A phenylalanine on a target strand, flanked by a helix with both nonpolar and charged side chains, marks this site on 4a-hydroxytetrahydrobiopterin dehydratase from Chromatiaceae. The binder is a 123-residue nanobody. All structures and outcomes here come from computation, not from experiment.

Target sequence: MNQGWNERQRPVRLERRLEFAEYEATRDFLDRAASLSERLAIYPDMSFGRTYVNITLHAEDDATEVGEALRQFAREIDALLKTEKTLDE

Starting nanobody: DVQLVESGGGLVQPGGSLRLSCAASGFTISDYAMGWFRQAPGKEREFIGAITRGHGSRFYAVSEWGRFTISRDNSKNTLYLQMNSLRPEDTAVYYCAASSRLLATDPEGYDYWGQGTLVTVSS

Structure prediction before any mutation:
């Protein structure tokens, strides 16, 4: 469920670091993550270098726990990684 | 006519803070991806970060950019870059830009550019 995601407090959030073989893979992931964000209306903060991305999913300011919407978004992000090398046209 | 105008640049000592503004006219900034770039003398234009259209996800080029924060005030049609803990290597002309794409991290993906505002960090 939260594979590789870290749940934090103060503020309540999910965090993950992703690593890629090269910059093109990193950039492709950023484009796909932006599209997913718009589709699901979950708006993460991301920072990236040439071969890594750090993702933060912020809960509501008054939340005491991570909600299911954020957990589903995290799963969809992970699904982007799993389909990257197995997609057919 | 589409126009982006940066302001808020100037001379600041190391460790200081500045907030840059980018006022847009001729379009609604929340309909576009909005980005910040900078260019130091003799260097290529460098991506700092962007906010996607709509409610807006924020993307930053490097993990140590905890010093810089992008925000947007739709009621003023204005993009901001808050810069804290400034260092001499932050000296550059800072540009805002708008893209019709959902996200663009390279200059070629941006359709409209401001004139730039100079930030000088010097003791």
């Amino acid at each position: 469920m939260n594979q590789g995601w870290n749940e934090r407090q103060r503020p309540v959030r999910l965090e993950r670091r992703l690593e890629f073989a090269e910059y093109e893979a990193t950039r492709d992931f950023l484009d796909r993550a932006a599209s997913l964000s718009e589709r699901l209306a979950i708006y993460p903060d991301m920072s990236f270098g040439r071969t890594y991305v750090n993702i933060t999913l912020h809960a509501e300011d008054d939340a005491t726990e991570v909600g299911e919407a954020l957990r589903q978004f995290a799963r969809e992000i992970d699904a982007l990684l799993k389909t990257e090398k197995t997609l057919d046209e | 006519d589409v126009q982006l105008v940066e302001s808020g640049g100037g001379l600041v000592q190391p460790g200081g803070s500045l907030r840059l503004s980018c006022a847009a006219s001729g379009f609604t900034i929340s309909d576009y991806a909005m980005g910040w770039f900078r260019q130091a003398p003799g260097k290529e234009r460098e991506f700092i970060g962007a906010i996607t259209r709509g409610h807006g996800s924020r993307f930053y080029a490097v993990s140590e950019w905890g010093r810089f924060t992008i925000s947007r005030d739709n009621s003023k049609n204005t993009l901001y870059l808050q810069m804290n803990s400034l260092r001499p290597e932050d000296t550059a002309v800072y540009y805002c830009a708008a893209s019709s794409r959902l996200l663009a991290t390279d200059p070629e993906g941006y359709d409209y550019w401001g004139q730039g505002t100079l930030v000088t960090v010097s003791s």

Numbering runs sequentially along each chain and follows no antibody scheme. In the starting model, the backbones of binder Arg58, Tyr60 and Val62 hydrogen-bond to the target backbone at Pro44, Met46 and that phenylalanine, Phe48. Side chains from the CDR2 and CDR3 loops reach the helix. Each step makes one replacement in the current lead, the best design so far.

Q: Binder Thr105, in CDR3, rests against target Phe48. How does Thr105Ile affect affinity?

A: Predicted affinity increases greatly, and this variant becomes the current lead. Ile105 keeps the contact with target Phe48 and also reaches Arg27. Isoleucine is branched like threonine but longer and wholly nonpolar, which probably suits the aromatic ring and the hydrocarbon stretch of the arginine.

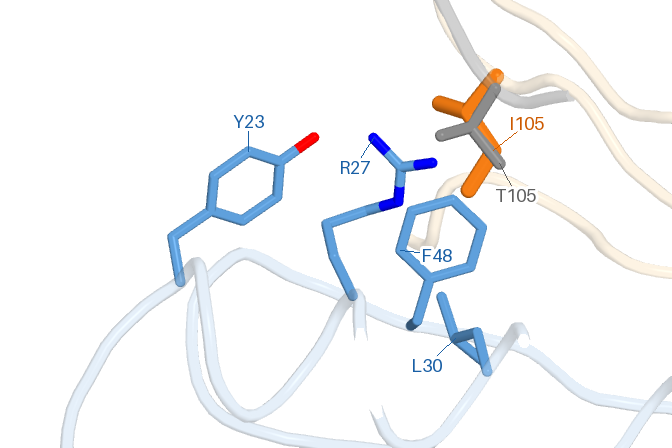
Thr105Ile, with the old side chain in gray, the new one in orange, and target Tyr23, Arg27, Leu30 and Phe48 in blue. Throughout, dashed lines are the polar contacts of just the one model drawn; only those that persist from model to model count as bonds in the text.

Q: Binder Arg58, in CDR2, lies against target Asp45 in a salt bridge, while its backbone pairs with target Pro44 and Met46. Is it true that Arg58Trp would impair recognition?

A: True, predicted recognition is badly impaired. Trp58 only grazes target Met46, the nanobody shifts, and binder Tyr60 and Val62 lose backbone hydrogen bonds to the strand. A bulky, neutral ring cannot replace the charge pair and seems to disturb the backbone pairing as well.

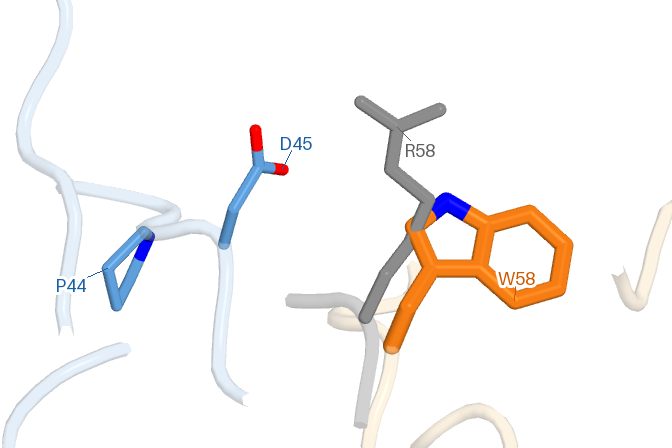
Arg58Trp beside target Pro44 and Asp45.

Q: Binder Arg53, also in CDR2, forms a salt bridge with Glu38 on the target helix. Could Arg53Tyr weaken the interaction?

A: Yes, it is expected to weaken it greatly. Tyr53 hardly reaches target Glu38. A tyrosine hydroxyl can donate a hydrogen bond, but the positive charge is gone, and that is the likely cost.

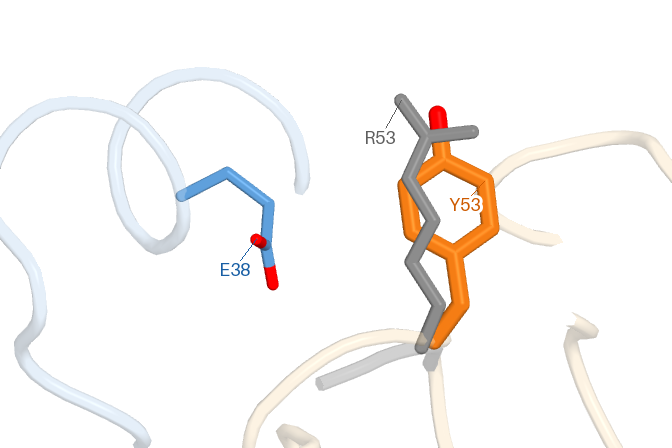
Arg53Tyr near target Glu38.

Q: The current lead still has Arg53 paired with target Glu38. Is the Arg53Ile variant predicted to strengthen or weaken binding?

A: It is predicted to weaken it by a wide margin. Ile53 makes scant contact with the glutamate, and a new hydrogen bond from binder Asp106 to target Tyr23 does not compensate. Aromatic and aliphatic replacements both fare poorly, which again points to the charge.

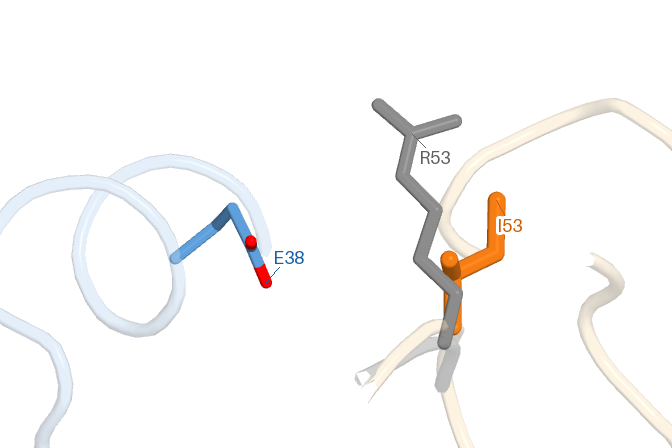
Arg53Ile near target Glu38.

Q: Binder Phe59, in CDR2, sits between target Leu30 and Ala34 on the helix and Met46 on the strand. What happens to affinity when Phe59Leu is introduced?

A: Computed affinity falls sharply. Leu59 touches target Leu30, Met46 and Phe48 but leaves Ala34. Binder Ala61 gains contact with target Phe48, while binder Ser57 and Arg58 lose contacts with target Pro44. The smaller side chain probably spans this hydrophobic patch less well.

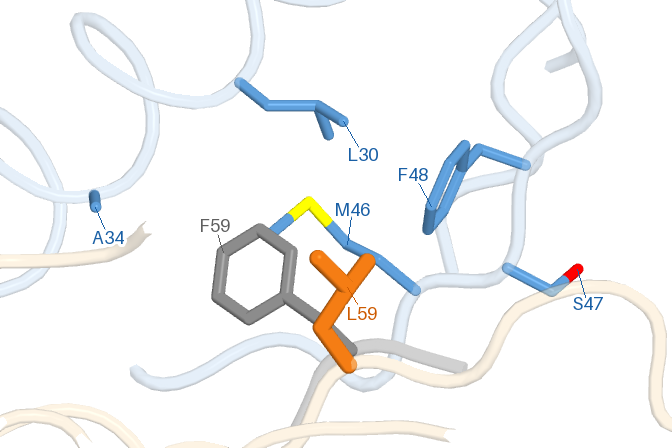
Phe59Leu among target Leu30, Ala34, Met46 and Phe48.

Q: Binder Leu103, in CDR3, covers target Leu30 and Ala34. What effect does Leu103Ile have on affinity?

A: Predicted affinity decreases greatly. Ile103 retains only target Ala34, binder Phe59 loses that same alanine, and binder Arg58 loosens from target Pro44 and Asp45. Isoleucine has leucine's atoms but branches closer to the backbone, so shape appears to matter here beyond hydrophobicity.

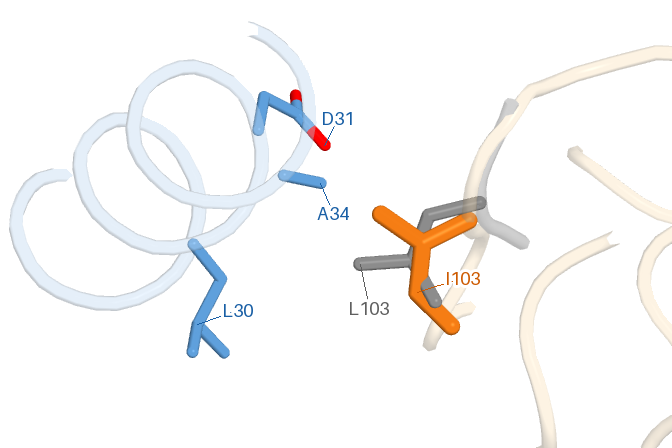
Leu103Ile facing target Leu30, Asp31 and Ala34.

Q: Binder Phe59 remains against target Leu30, Ala34 and Met46. Is it true that Phe59Lys would impair recognition?

A: Not true; predicted recognition stays about steady, and the current lead is kept. The nanobody moves, however, and Lys59 has no consistent partner. Binder Arg53, His55 and Ser57 lose contacts, while binder Phe47 reaches target Tyr23 and Gly49, and binder Ala50 pairs with the backbone of target Phe48. The tie probably reflects this different arrangement and does not show that lysine suits the hydrophobic patch.

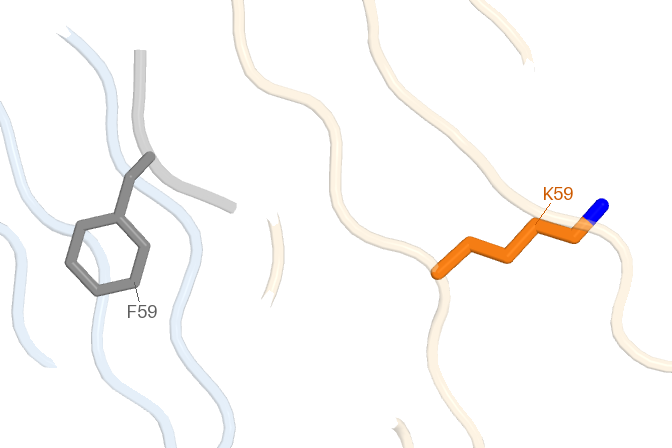
Phe59Lys, with the old binder laid onto the new pose and no target residue close enough to be drawn.

Q: In the current lead, Leu102 of CDR3 lies on target Ala34 and Ser35. Could Leu102Lys weaken the interaction?

A: Unlikely; it is predicted to strengthen it, and the replacement joins Thr105Ile in the current lead. Lys102 lies along target Ser35 and Glu38 and forms a salt bridge with the latter. Binder Ser57 also gains a hydrogen bond to the backbone of target Pro44. Lysine plausibly helps by keeping a hydrocarbon stalk on the helix while bringing more positive charge to the glutamate.

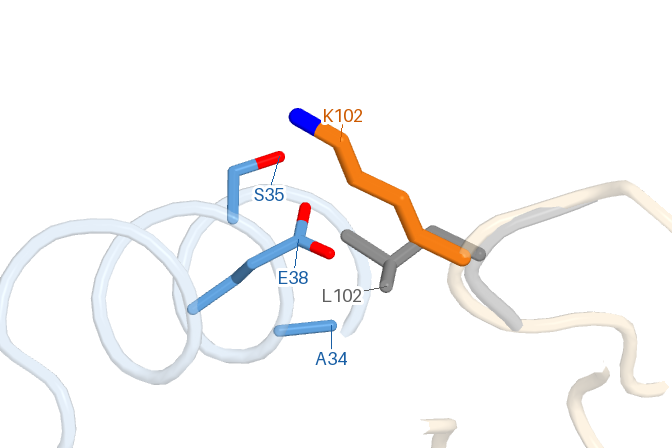
Leu102Lys beside target Ala34, Ser35 and Glu38.

Q: Binder Lys102 now touches target Ser35 and pairs with Glu38. Is Lys102Trp predicted to strengthen or weaken binding?

A: It is predicted to weaken it severely. The variant cannot be placed reliably on the target, so there are no contacts to explain the result. Lost charge and added bulk are both possible causes.

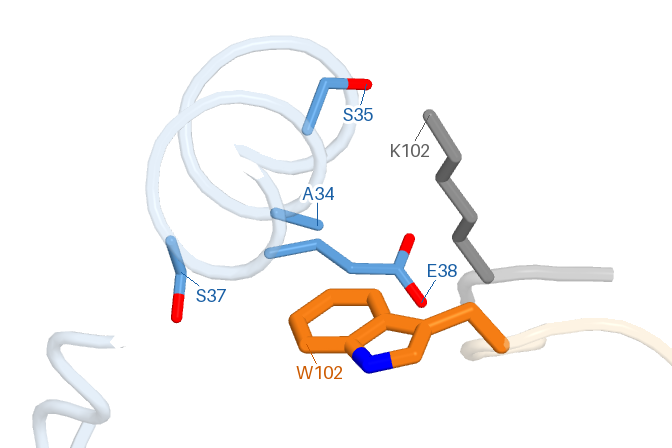
Lys102Trp with target Ala34, Ser35, Ser37 and Glu38.

Q: In the current lead, Asp106 of CDR3 forms a salt bridge with target Arg27. What happens to affinity with Asp106Glu?

A: Modelled affinity rises, and the replacement is carried forward with Thr105Ile/Leu102Lys. Glu106 makes the same salt bridge, and binder Val62 gains contact with target Ser47. The extra methylene may let the charges meet with less strain, though the contacts alone do not settle this.

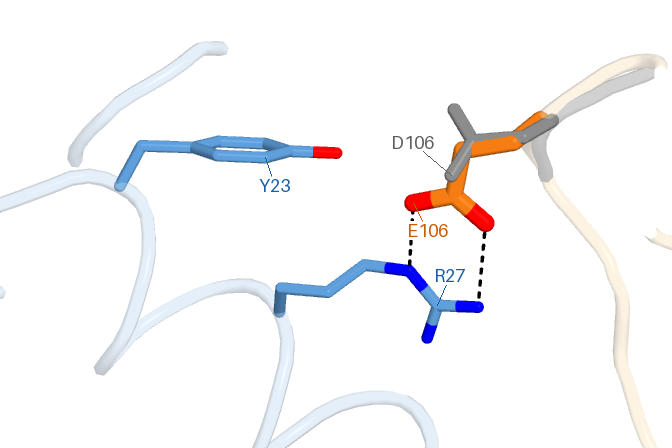
Asp106Glu near target Tyr23 and Arg27.

Q: Binder Ser57, in CDR2, nestles against target Tyr43 and Pro44 and hydrogen-bonds to the proline's backbone. How does Ser57Leu affect affinity?

A: Predicted affinity decreases steeply. Leu57 touches target Ala34 and Pro44, but the hydrogen bond disappears, as does the backbone bond between binder Arg58 and target Pro44. A larger side chain without a hydroxyl seems to unseat this end of the pairing.

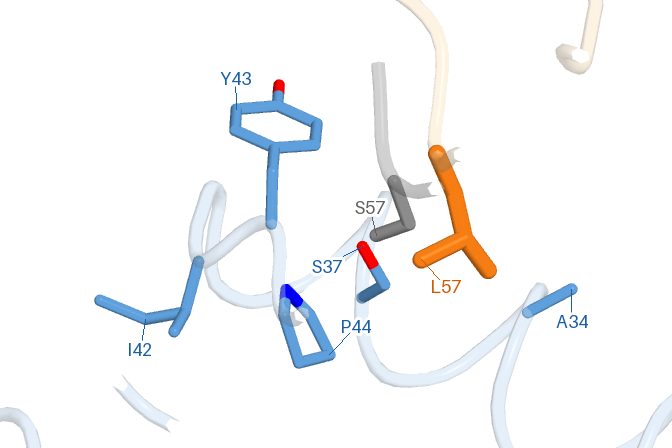
Ser57Leu among target Ala34, Ser37, Tyr43 and Pro44.

Q: Binder Ser57 therefore stays against target Tyr43 and Pro44. Is it true that Ser57Tyr would impair recognition?

A: True, computed recognition is far poorer, and no dependable bound arrangement emerges. Tyrosine has a hydroxyl but holds it at the far end of a large ring, probably too distant to do serine's job.

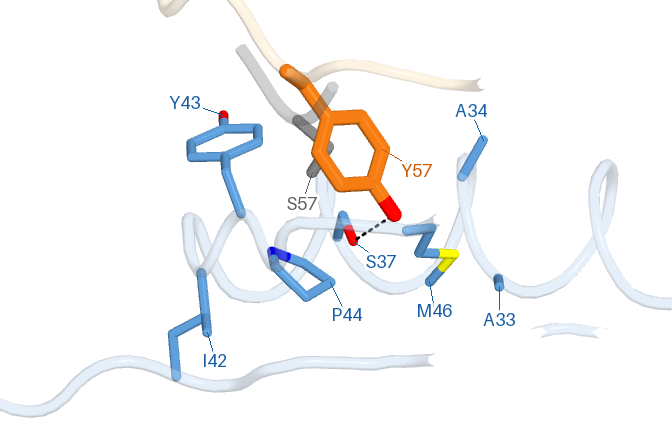
Ser57Tyr with target Ala34, Ser37, Tyr43, Pro44 and Met46.

Q: The ring of binder Phe59 spans target Leu30, Ala34 and Met46. Could Phe59Trp weaken the interaction?

A: Yes, a large weakening is predicted. Trp59 keeps those partners, adds target Ala33 and hydrogen-bonds to the backbone of target Pro44. Yet binder Arg58 loses its own backbone bond to that proline and its close fit against target Asp45, and binder Ser57 draws away too. The larger ring apparently gains contacts at its neighbours' expense.

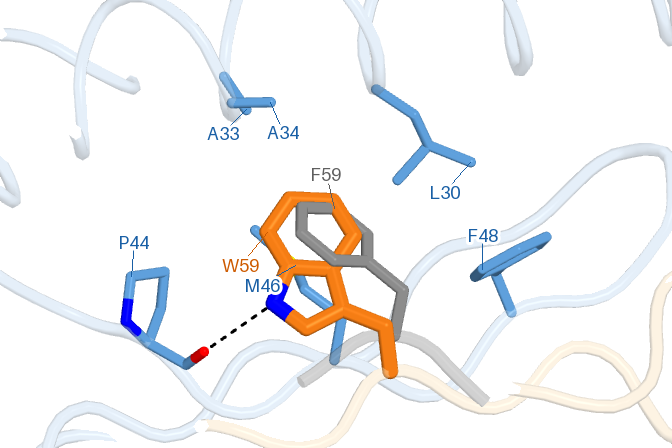
Phe59Trp among target Leu30, Ala33, Ala34, Pro44 and Met46.

Q: Binder Gly56, in CDR2, only brushes target Tyr43. Is Gly56Leu predicted to strengthen or weaken binding?

A: It is predicted to weaken it greatly, and the variant's placement is too uncertain to interpret. Glycine allows backbone angles that other residues resist, so its value may lie in shaping the loop.

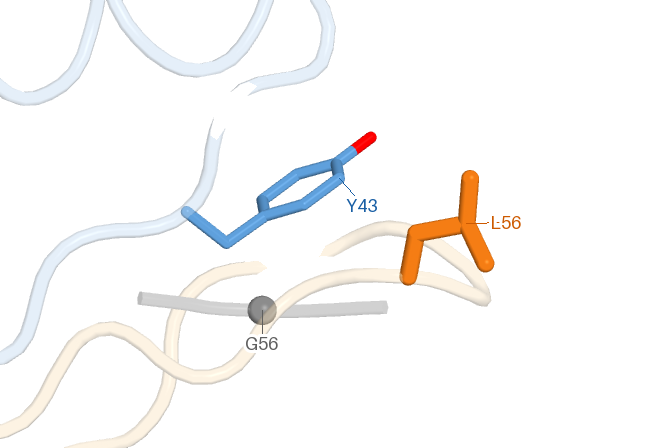
Gly56Leu near target Tyr43, with the variant laid onto the earlier design's pose.

Q: Binder Ser57 still meets target Tyr43 and hydrogen-bonds to Pro44. What happens to affinity when Ser57Pro is introduced?

A: Expected affinity falls a long way. Pro57 touches target Ser37, Tyr43 and Pro44 but cannot donate a hydrogen bond. Binder Trp65 and Lys102 gain contacts, while binder Val62 and Leu103 lose some. Since even this compact residue fares poorly, the hydrogen bond probably matters, although proline's rigidity may add to the cost.

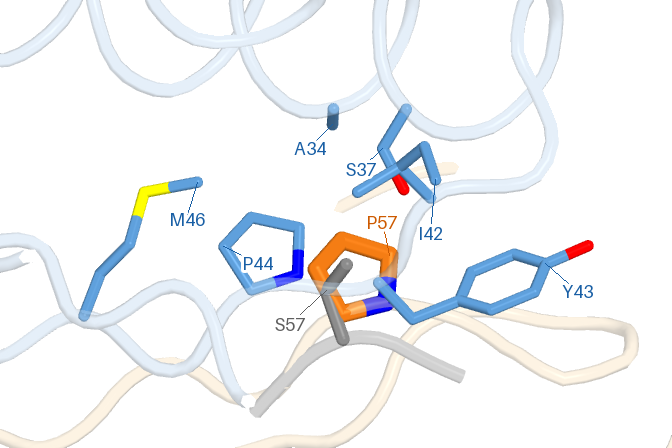
Ser57Pro beside target Ser37, Tyr43 and Pro44.

Q: Binder Gly56 keeps its glancing contact with target Tyr43. What effect does Gly56Ile have on affinity?

A: Predicted affinity decreases sharply, with no trustworthy model of the complex. As with leucine, the loop may lack the room or the backbone geometry for a bulky side chain.

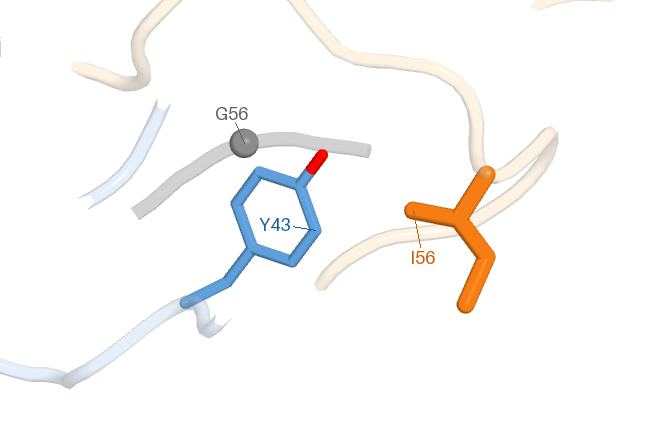
Gly56Ile near target Tyr43, with the variant laid onto the earlier design's pose.

Q: Binder Ser57 lies against target Tyr43 and Pro44, its hydrogen bond intact. Is it true that Ser57Ile would impair recognition?

A: True, modelled recognition is heavily impaired. Ile57 meets target Ala34, Ser37 and Pro44 without the hydrogen bond. Binder Phe59 and Leu103 both lose target Ala34, and binder Lys102 leaves target Ser35. Besides removing a polar contact, the branched side chain probably crowds other binder residues away from the helix.

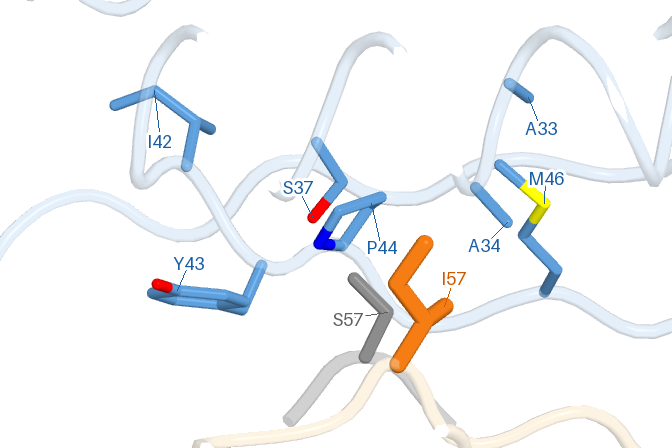
Ser57Ile among target Ala34, Ser37, Tyr43 and Pro44.

The best design of the series is Leu102Lys/Thr105Ile/Asp106Glu. It ranks far above the start, and its interface is predicted with confidence.

Final sequence: DVQLVESGGGLVQPGGSLRLSCAASGFTISDYAMGWFRQAPGKEREFIGAITRGHGSRFYAVSEWGRFTISRDNSKNTLYLQMNSLRPEDTAVYYCAASSRKLAIEPEGYDYWGQGTLVTVSS

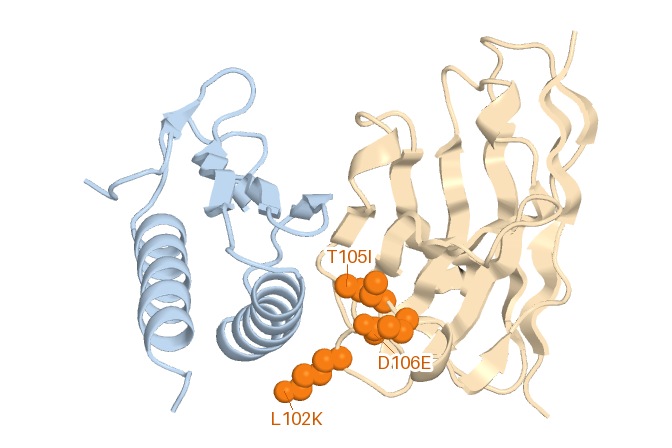
The whole final complex, with the target in pale blue, the binder in pale orange and the side chains of Leu102Lys/Thr105Ile/Asp106Glu as orange spheres.

Against this target, the predictions favor a binder whose backbone at positions 58, 60 and 62 pairs with target Pro44, Met46 and Phe48. Beside that pairing they favor closely fitted nonpolar side chains: binder Phe59 and Leu103 over target Leu30 and Ala34, and binder Ile105 joining Phe47 against target Phe48. Complementary charges complete the site, with binder Arg53 and Lys102 facing target Glu38, binder Arg58 facing target Asp45, and binder Glu106 facing target Arg27.

They also favor keeping binder Gly56 and the small, hydrogen-bonding Ser57. They disfavor trading the positive charges for aromatic or aliphatic groups, resizing the hydrophobic residue at binder position 59, and moving the branch point at 103. Added contacts tend not to help when they cost the backbone hydrogen bond between binder Arg58 and target Pro44.